# Reading a nanobody interface, mutation by mutation

The target is an ACT domain-containing protein from an Omnitrophica bacterium, possibly just one domain of it.

Target sequence: MSKARAGKEIHVVADNKIGTLSDISQWLADKGINIKAVCAYVDTGKAHFLFVTSDNRKAMEILRAKSLDVNEEEVIVLEMQDKVGILKDATKKLKSAEVDIKYLYGTTISTANAPATIVLAADDNGKAINALNG

Starting nanobody: QVQLVESGGGSVQAGGSLRLSCAASGSTFGLRNMGWYRQAPGKQRELVAAIDNNLRPFYADFVKGRFTISRDNAKNTVYLQMNSLKPEDTAVYYCKAEKLLPGRLPSVDFYWGQGTQVTVSS

This is the structural model for those sequences.
Amino acid sequence: MSKARAGKEIHVVADNKIGTLSDISQWLADKGINIKAVCAYVDTGKAHFLFVTSDNRKAMEILRAKSLDVNEEEVIVLEMQDKVGILKDATKKLKSAEVDIKYLYGTTISTANAPATIVLAADDNGKAINALNG
Amino acid sequence: QVQLVESGGGSVQAGGSLRLSCAASGSTFGLRNMGWYRQAPGKQRELVAAIDNNLRPFYADFVKGRFTISRDNAKNTVYLQMNSLKPEDTAVYYCKAEKLLPGRLPSVDFYWGQGTQVTVSS
């Protein structure tokens, strides 16, 4: 069904200005790095971006070279086929295990050979992974 | 609140060395990246080097091989050893620290030192 694993997301903080995500997207694409999932928000007047990419370490180097604030966060990466009820099943498993989701993002739509990627952080990531895989 | 206290700046001849220090004090729980930026007259502030709390460094291309960043997590202090200094390194050097705040979505405060002048004479 679904496959959950421990993973890392990159966390980027930048000035909150128009075009920042476009710039980041272009810089990564120019180096052949695919963004698998992205979440963008504003906090304390700064733009924040959470990414899971095809090469997080190279992405971090590229973005740091542009003087952006970049770090890693511990997350769960869940790959799933886009079927009716797949997200319902995953969230039901987390509910039954009493796991508190801190945040979640990604896509629930996949292409023919590319499963949807869901990125989530929980209060206990190990417990969440066990529940999702059980 | 985090306070950053910088030291070690000054004047040196080309080819010389300086060691910058930056000590963090106050509410230091949650500190992550620490690092050094510089700003020369008429230029934008630029990253020189950064180091995370797992002691993994990053260096801008223009300083690789000449500068070494290090960190003492017990003292919340970051150091920049600058060797083989060039006149182009003349700038105000700023310490920056990143503090991860508790919460659901990642939230970060940034702190800057007041800057220390580095002047490299030919």

The site lies mostly on the target's strands, where V13, Y41, L50 and Y103 offer nonpolar surface among the acidic D43, D69, E72 and E73. A neighbouring helix contributes R64. Numbering runs sequentially along each chain, without an antibody scheme.

Each round mutates the parent, the best nanobody so far. Every structure, gain, loss and tie described here is a computational estimate rather than a measurement.

## The CDR3 loop

In round 1, what follows from S to D at position 107 and F to L at position 110? In the binder's CDR3, S107 hydrogen-bonds to target D43, and F110 rests on target V13 and D69.

Prediction: The pair is highly damaging, and no reliable binding pose emerges. Placing an aspartate beside target D43 plausibly causes repulsion, though the leucine may contribute.

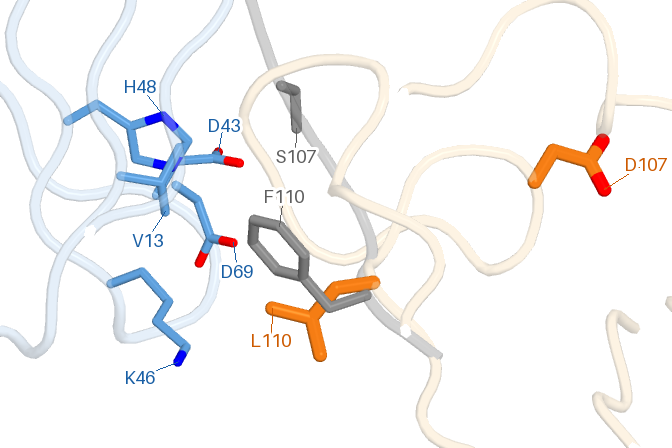
S to D at 107 and F to L at 110, overlaid on the parent's pose, with old side chains gray, new ones orange, and target residues including V13, D43 and D69 blue. The close-ups each come from a single predicted structure, whose polar contacts are dashed; the text counts only contacts that most of the models share.

What about L to R at position 100 with L to E at position 105? Binder L100 only grazes target E73, while L105 lies against target Y41 and Y103.

Prediction: This variant scores far below the parent and cannot be placed with confidence. Glutamate is probably a poor substitute for leucine against aromatic rings.

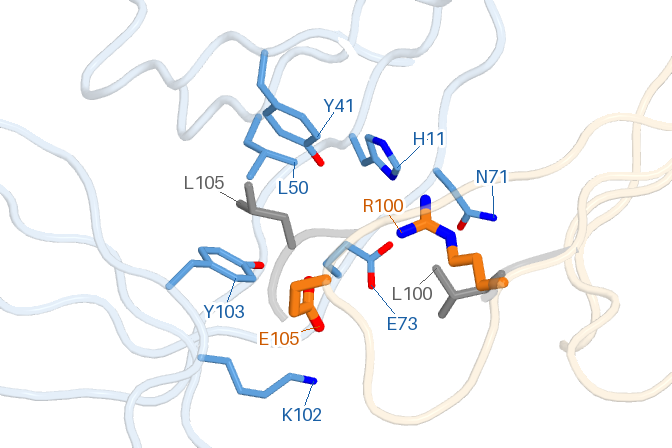
L to R at 100 and L to E at 105, overlaid near target Y41, E73 and Y103.

How does L to P at position 100 fare with S to K at position 107? The leucine brushes target E73, and the serine bonds to target D43.

Prediction: A much weaker binder is expected, with no dependable pose. Lysine complements the target's charge but may be too long, or proline may distort the loop.

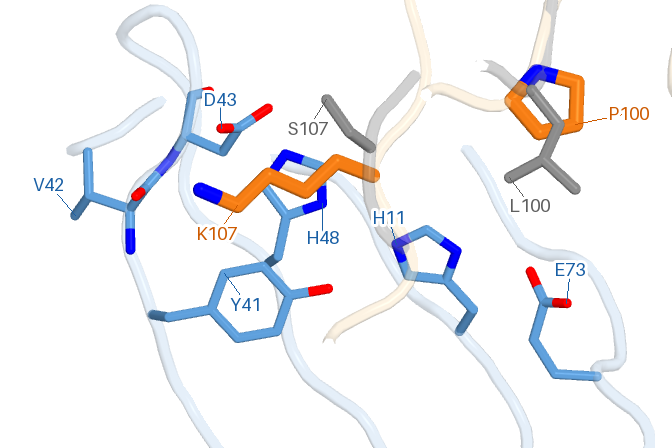
L to P at 100 and S to K at 107, overlaid near target D43 and E73.

What happens with E to V at position 98 and R to G at position 104? Binder E98 skims target N71. R104 forms a salt bridge with target D100, hydrogen-bonds to the target's I101 backbone and leans on its K102.

Prediction: The pair is advantageous and gives the new parent. V98 only brushes target D69, as G104 does target K102 and Y103, but binder framework residue L47 gains packing and a backbone hydrogen bond with target S67. Removing a negative charge near an acidic surface may help, as may a more flexible loop.

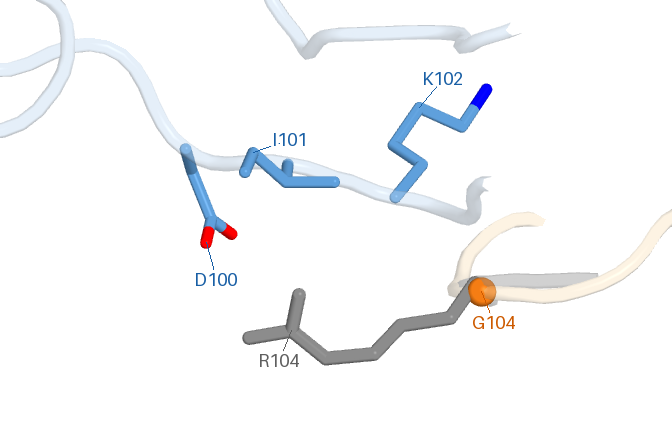
R to G at 104 beside target D100, I101 and K102.

## CDR1 and CDR2 alongside CDR3

What comes of F to R at position 58 and P to L at position 106? Binder F58, in CDR2, sits against target R64. P106 nestles among target H11, L50 and Y103, its backbone hydrogen-bonded to target Y41.

Prediction: The result falls far below the parent, without a trustworthy pose. Losing proline's compact ring could be responsible, as could setting arginine against arginine.

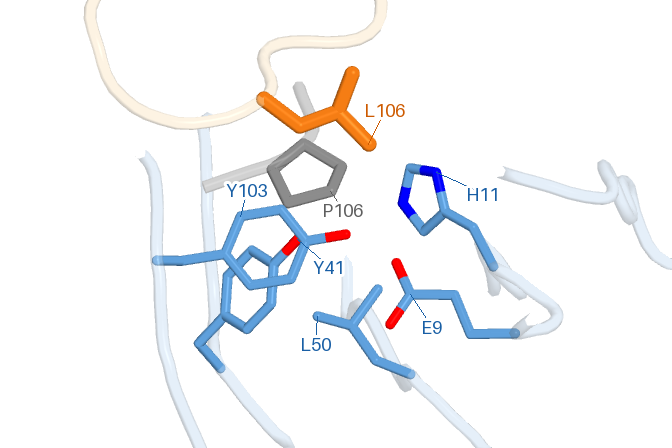
P to L at 106, overlaid near target H11, Y41, L50 and Y103.

How do R to K at position 32 and V to Q at position 108 compare with the parent? Binder R32, in CDR1, makes a salt bridge with target E73, and V108 contacts target V13.

Prediction: They are severely damaging, and the binding arrangement is uncertain. Lysine keeps the charge but has less reach, while glutamine brings a polar group to a nonpolar contact. Either could matter.

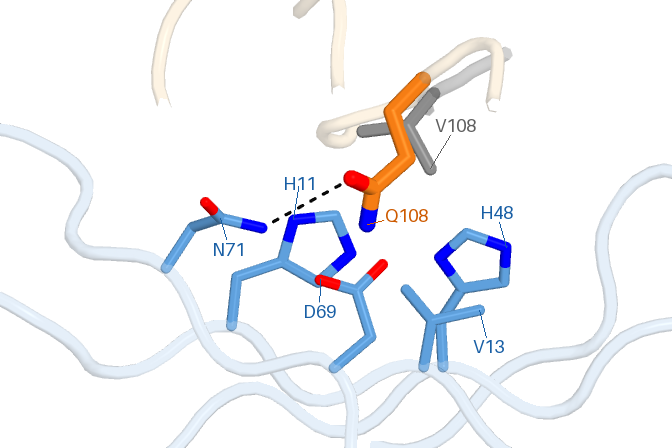
V to Q at 108 near target H11, V13 and H48.

What about N to F at position 33 with F to I at position 110? Binder N33 hydrogen-bonds to the target's N71 and V70 backbone, and F110 meets target V13, K46 and D69.

Prediction: Binding is expected to be much weaker, and no clear pose is found. Phenylalanine cannot replace asparagine's side-chain hydrogen bonds, a likely cost, though the isoleucine is not tested separately.

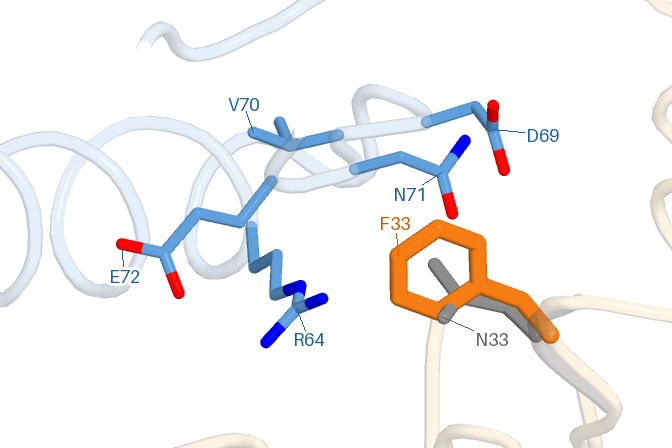
N to F at 33, overlaid near target D69, V70 and N71.

## The tip and flanks of CDR3

In round 8, what follows from V to I at position 98 and G to Y at position 104? Binder V98 has only glancing contact with target D69, and G104 with target K102 and Y103.

Prediction: The pair is tolerated, scoring about level with the parent, which stays. I98 packs against target D69, while Y104 hydrogen-bonds to target D100 and lies against it and K102. Binder R32 and F58 also gain packing, but L47 loses its contacts with target R64 and S67, so gains and losses may cancel.

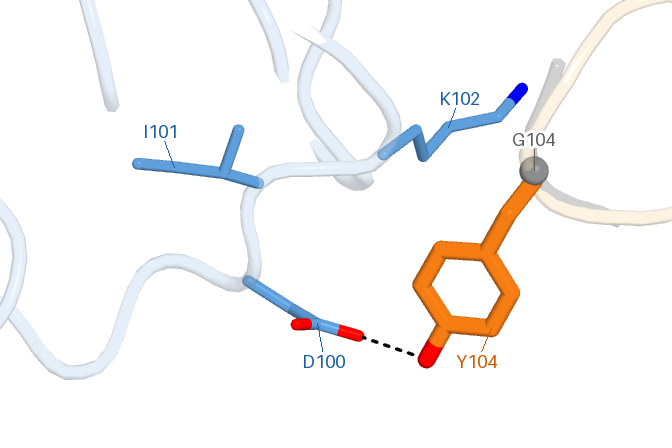
G to Y at 104 beside target D100, I101 and K102.

What do K to P at position 96 and F to S at position 110 do? Binder K96 now just grazes target D69, while F110 covers target V13, K46 and D69.

Prediction: The variant scores far below the parent and lacks a credible pose. Proline may disrupt the base of CDR3, and serine offers little packing surface.

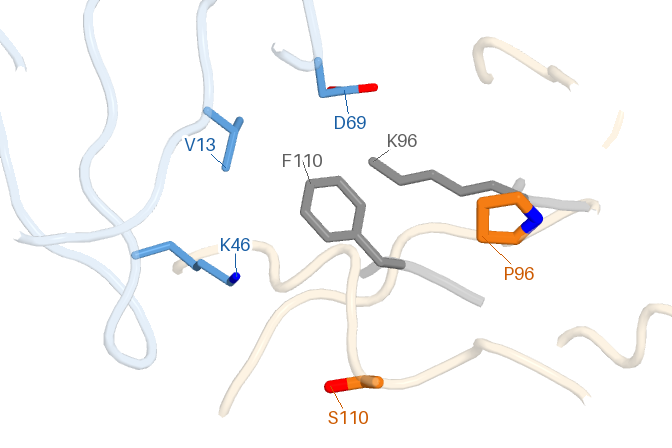
K to P at 96 and F to S at 110, overlaid near target V13, K46 and D69.

How does V to L at position 108 fare with F to T at position 110? Both original residues touch target V13, and F110 also reaches target K46 and D69.

Prediction: A weaker binder is expected. L108 touches target H11 as well as V13, but T110 makes no lasting contact. Binder F58 gains target A65, while L47 loses target R64 and S67. The lost packing seems to outweigh the additions.

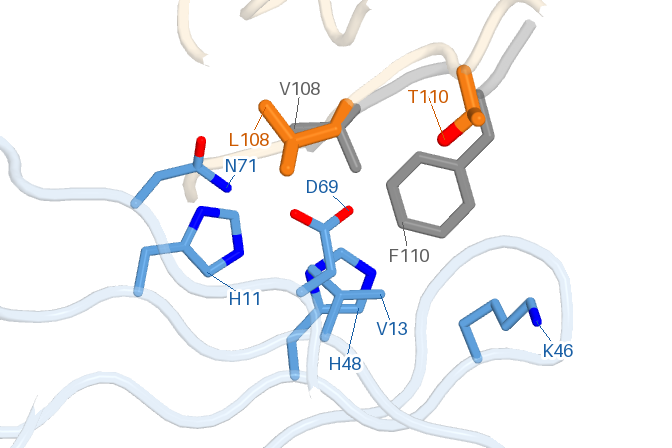
V to L at 108 and F to T at 110 near target H11, V13, K46 and D69.

What if V to L at position 108 comes with G to P at position 103? The valine rests on target V13, and the glycine skims target K102.

Prediction: This pairing is highly damaging and yields no reliable pose. The previous round retains a pose with the same leucine, so suspicion falls on proline restricting the backbone.

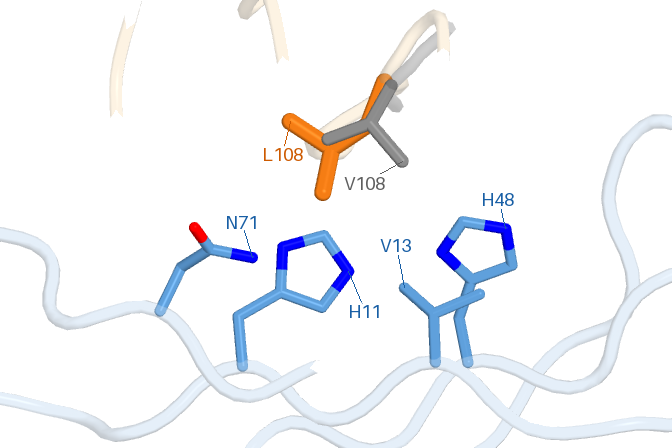
V to L at 108 near target H11, V13, H48 and N71.

## Contacts with the helix and strands

In round 12, what comes of F to Y at position 58 and F to M at position 110? Binder F58 lies against the target's helical R64, and F110 against target V13, K46 and D69.

Prediction: The variant scores above the parent and replaces it. Y58 keeps the contact with target R64, and M110 keeps target V13 and D69. Flexible methionine might fit more comfortably, or tyrosine might suit the polar surroundings, but the contacts do not explain the gain.

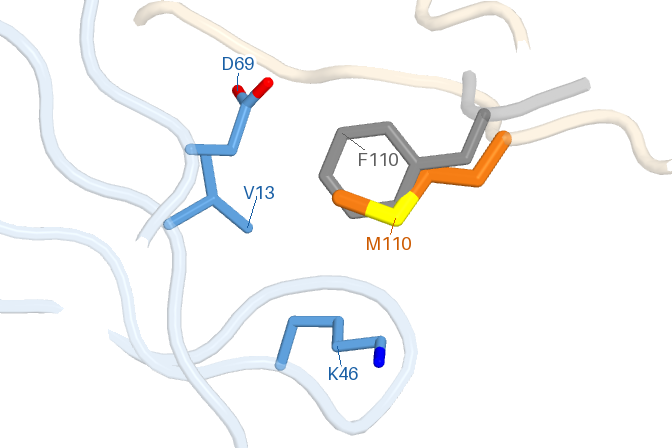
F to M at 110 beside target V13, K46 and D69.

What about Y to F at position 58 with G to L at position 103? The tyrosine leans on target R64, and the glycine brushes target K102.

Prediction: A much weaker binder is expected. F58 still meets target R64, but L103 finds no stable contact, and binder N33 loses its hydrogen bond to target N71. Since earlier parents carry F58, losing glycine is the likelier cause, perhaps because the loop needs its backbone freedom.

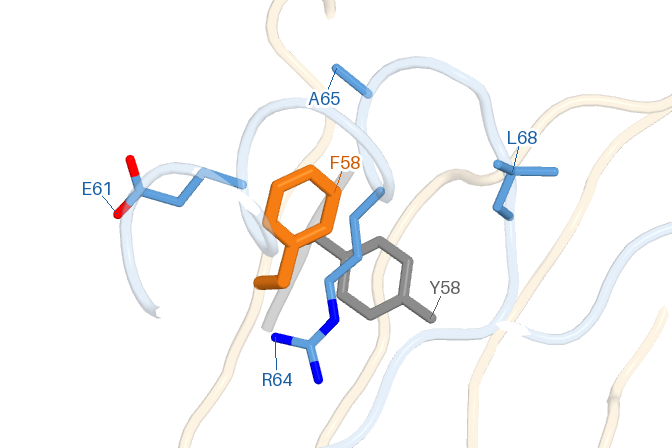
Y to F at 58 near target E61, R64 and A65.

What follows from P to L at position 106 and S to N at position 107? The proline engages target H11, Y41, L50 and Y103, and the serine bonds to target D43.

Prediction: The pair is severely damaging, leaving the pose unresolved. Both rounds with L106 fare badly, as do all that replace S107, suggesting a closely fitted segment, although neither position is changed alone.

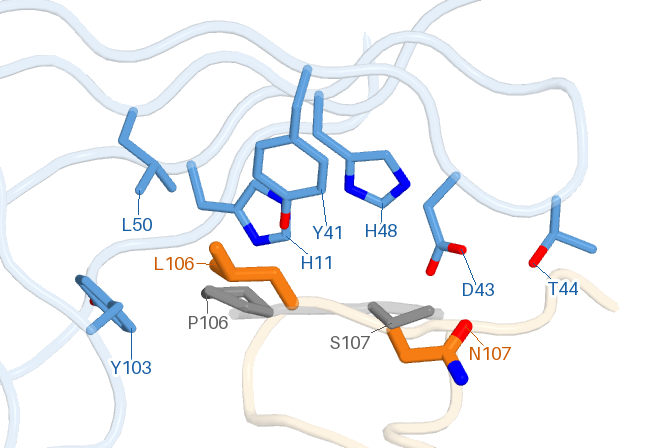
P to L at 106 and S to N at 107 near target H11, Y41, D43 and Y103.

How do L to I at position 100 and L to N at position 105 fare? Binder L100 scarcely reaches target E73, while L105 rests on target Y41 and Y103.

Prediction: They score far below the parent, with no convincing pose. Like glutamate, asparagine probably serves the target's tyrosines poorly. However, both mutations of L105 accompany a change at 100, which could itself affect loop shape.

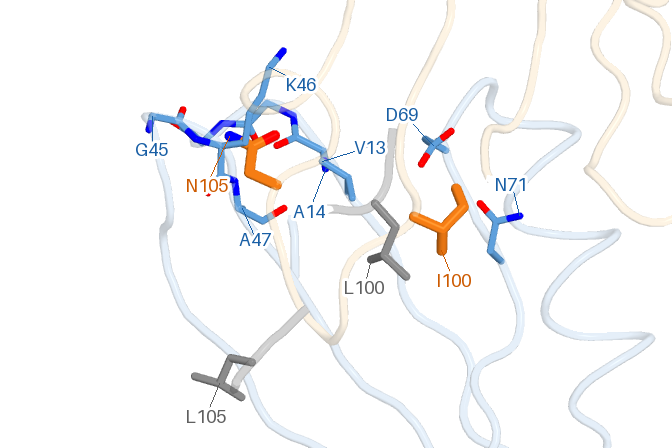
L to I at 100 and L to N at 105, overlaid on the parent's pose, with target V13, K46, D69 and N71.

## What the target wants

The best design comes from round 12 and carries E to V at position 98, R to G at position 104, F to Y at position 58 and F to M at position 110. It scores far above the start, with moderate confidence in its modelled interface.

Final nanobody: QVQLVESGGGSVQAGGSLRLSCAASGSTFGLRNMGWYRQAPGKQRELVAAIDNNLRPYYADFVKGRFTISRDNAKNTVYLQMNSLKPEDTAVYYCKAVKLLPGGLPSVDMYWGQGTQVTVSS

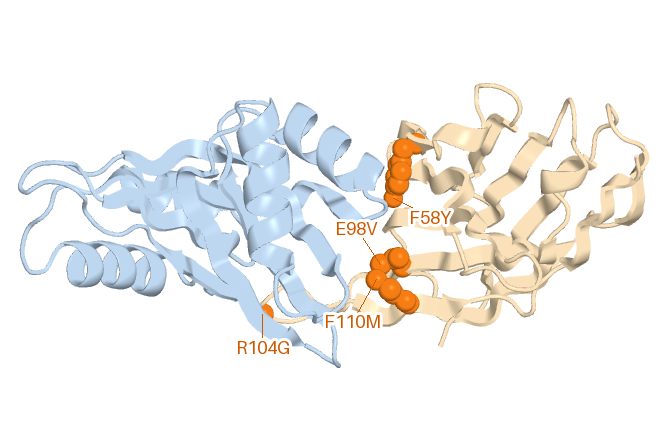
The final complex, with the target pale blue, the binder pale orange and side chains that differ from the start as orange spheres.

Because mutations come in pairs, individual preferences are inferences. The predictions favor a CDR3 with hydrophobic L105 against target Y41 and Y103, compact P106 against target H11 and L50, and small, polar S107 bonding to target D43. They also favor nonpolar V108 and M110 over target V13, glycine at 103, and uncharged V98 paired with G104.

Around this core, the favored binder has R32 and R56 pairing with target E73 and E72, and N33 hydrogen-bonding along target D69 to N71. Its aromatic Y58 and acidic D52 meet target R64, and its L47 touches target S67.

The predictions discourage polar replacements at binder positions 105, 108 and 110, larger or charged residues at 107, new prolines in CDR3, and the loss of N33, G103 or P106. Added contacts alone do not ensure a better predicted binder.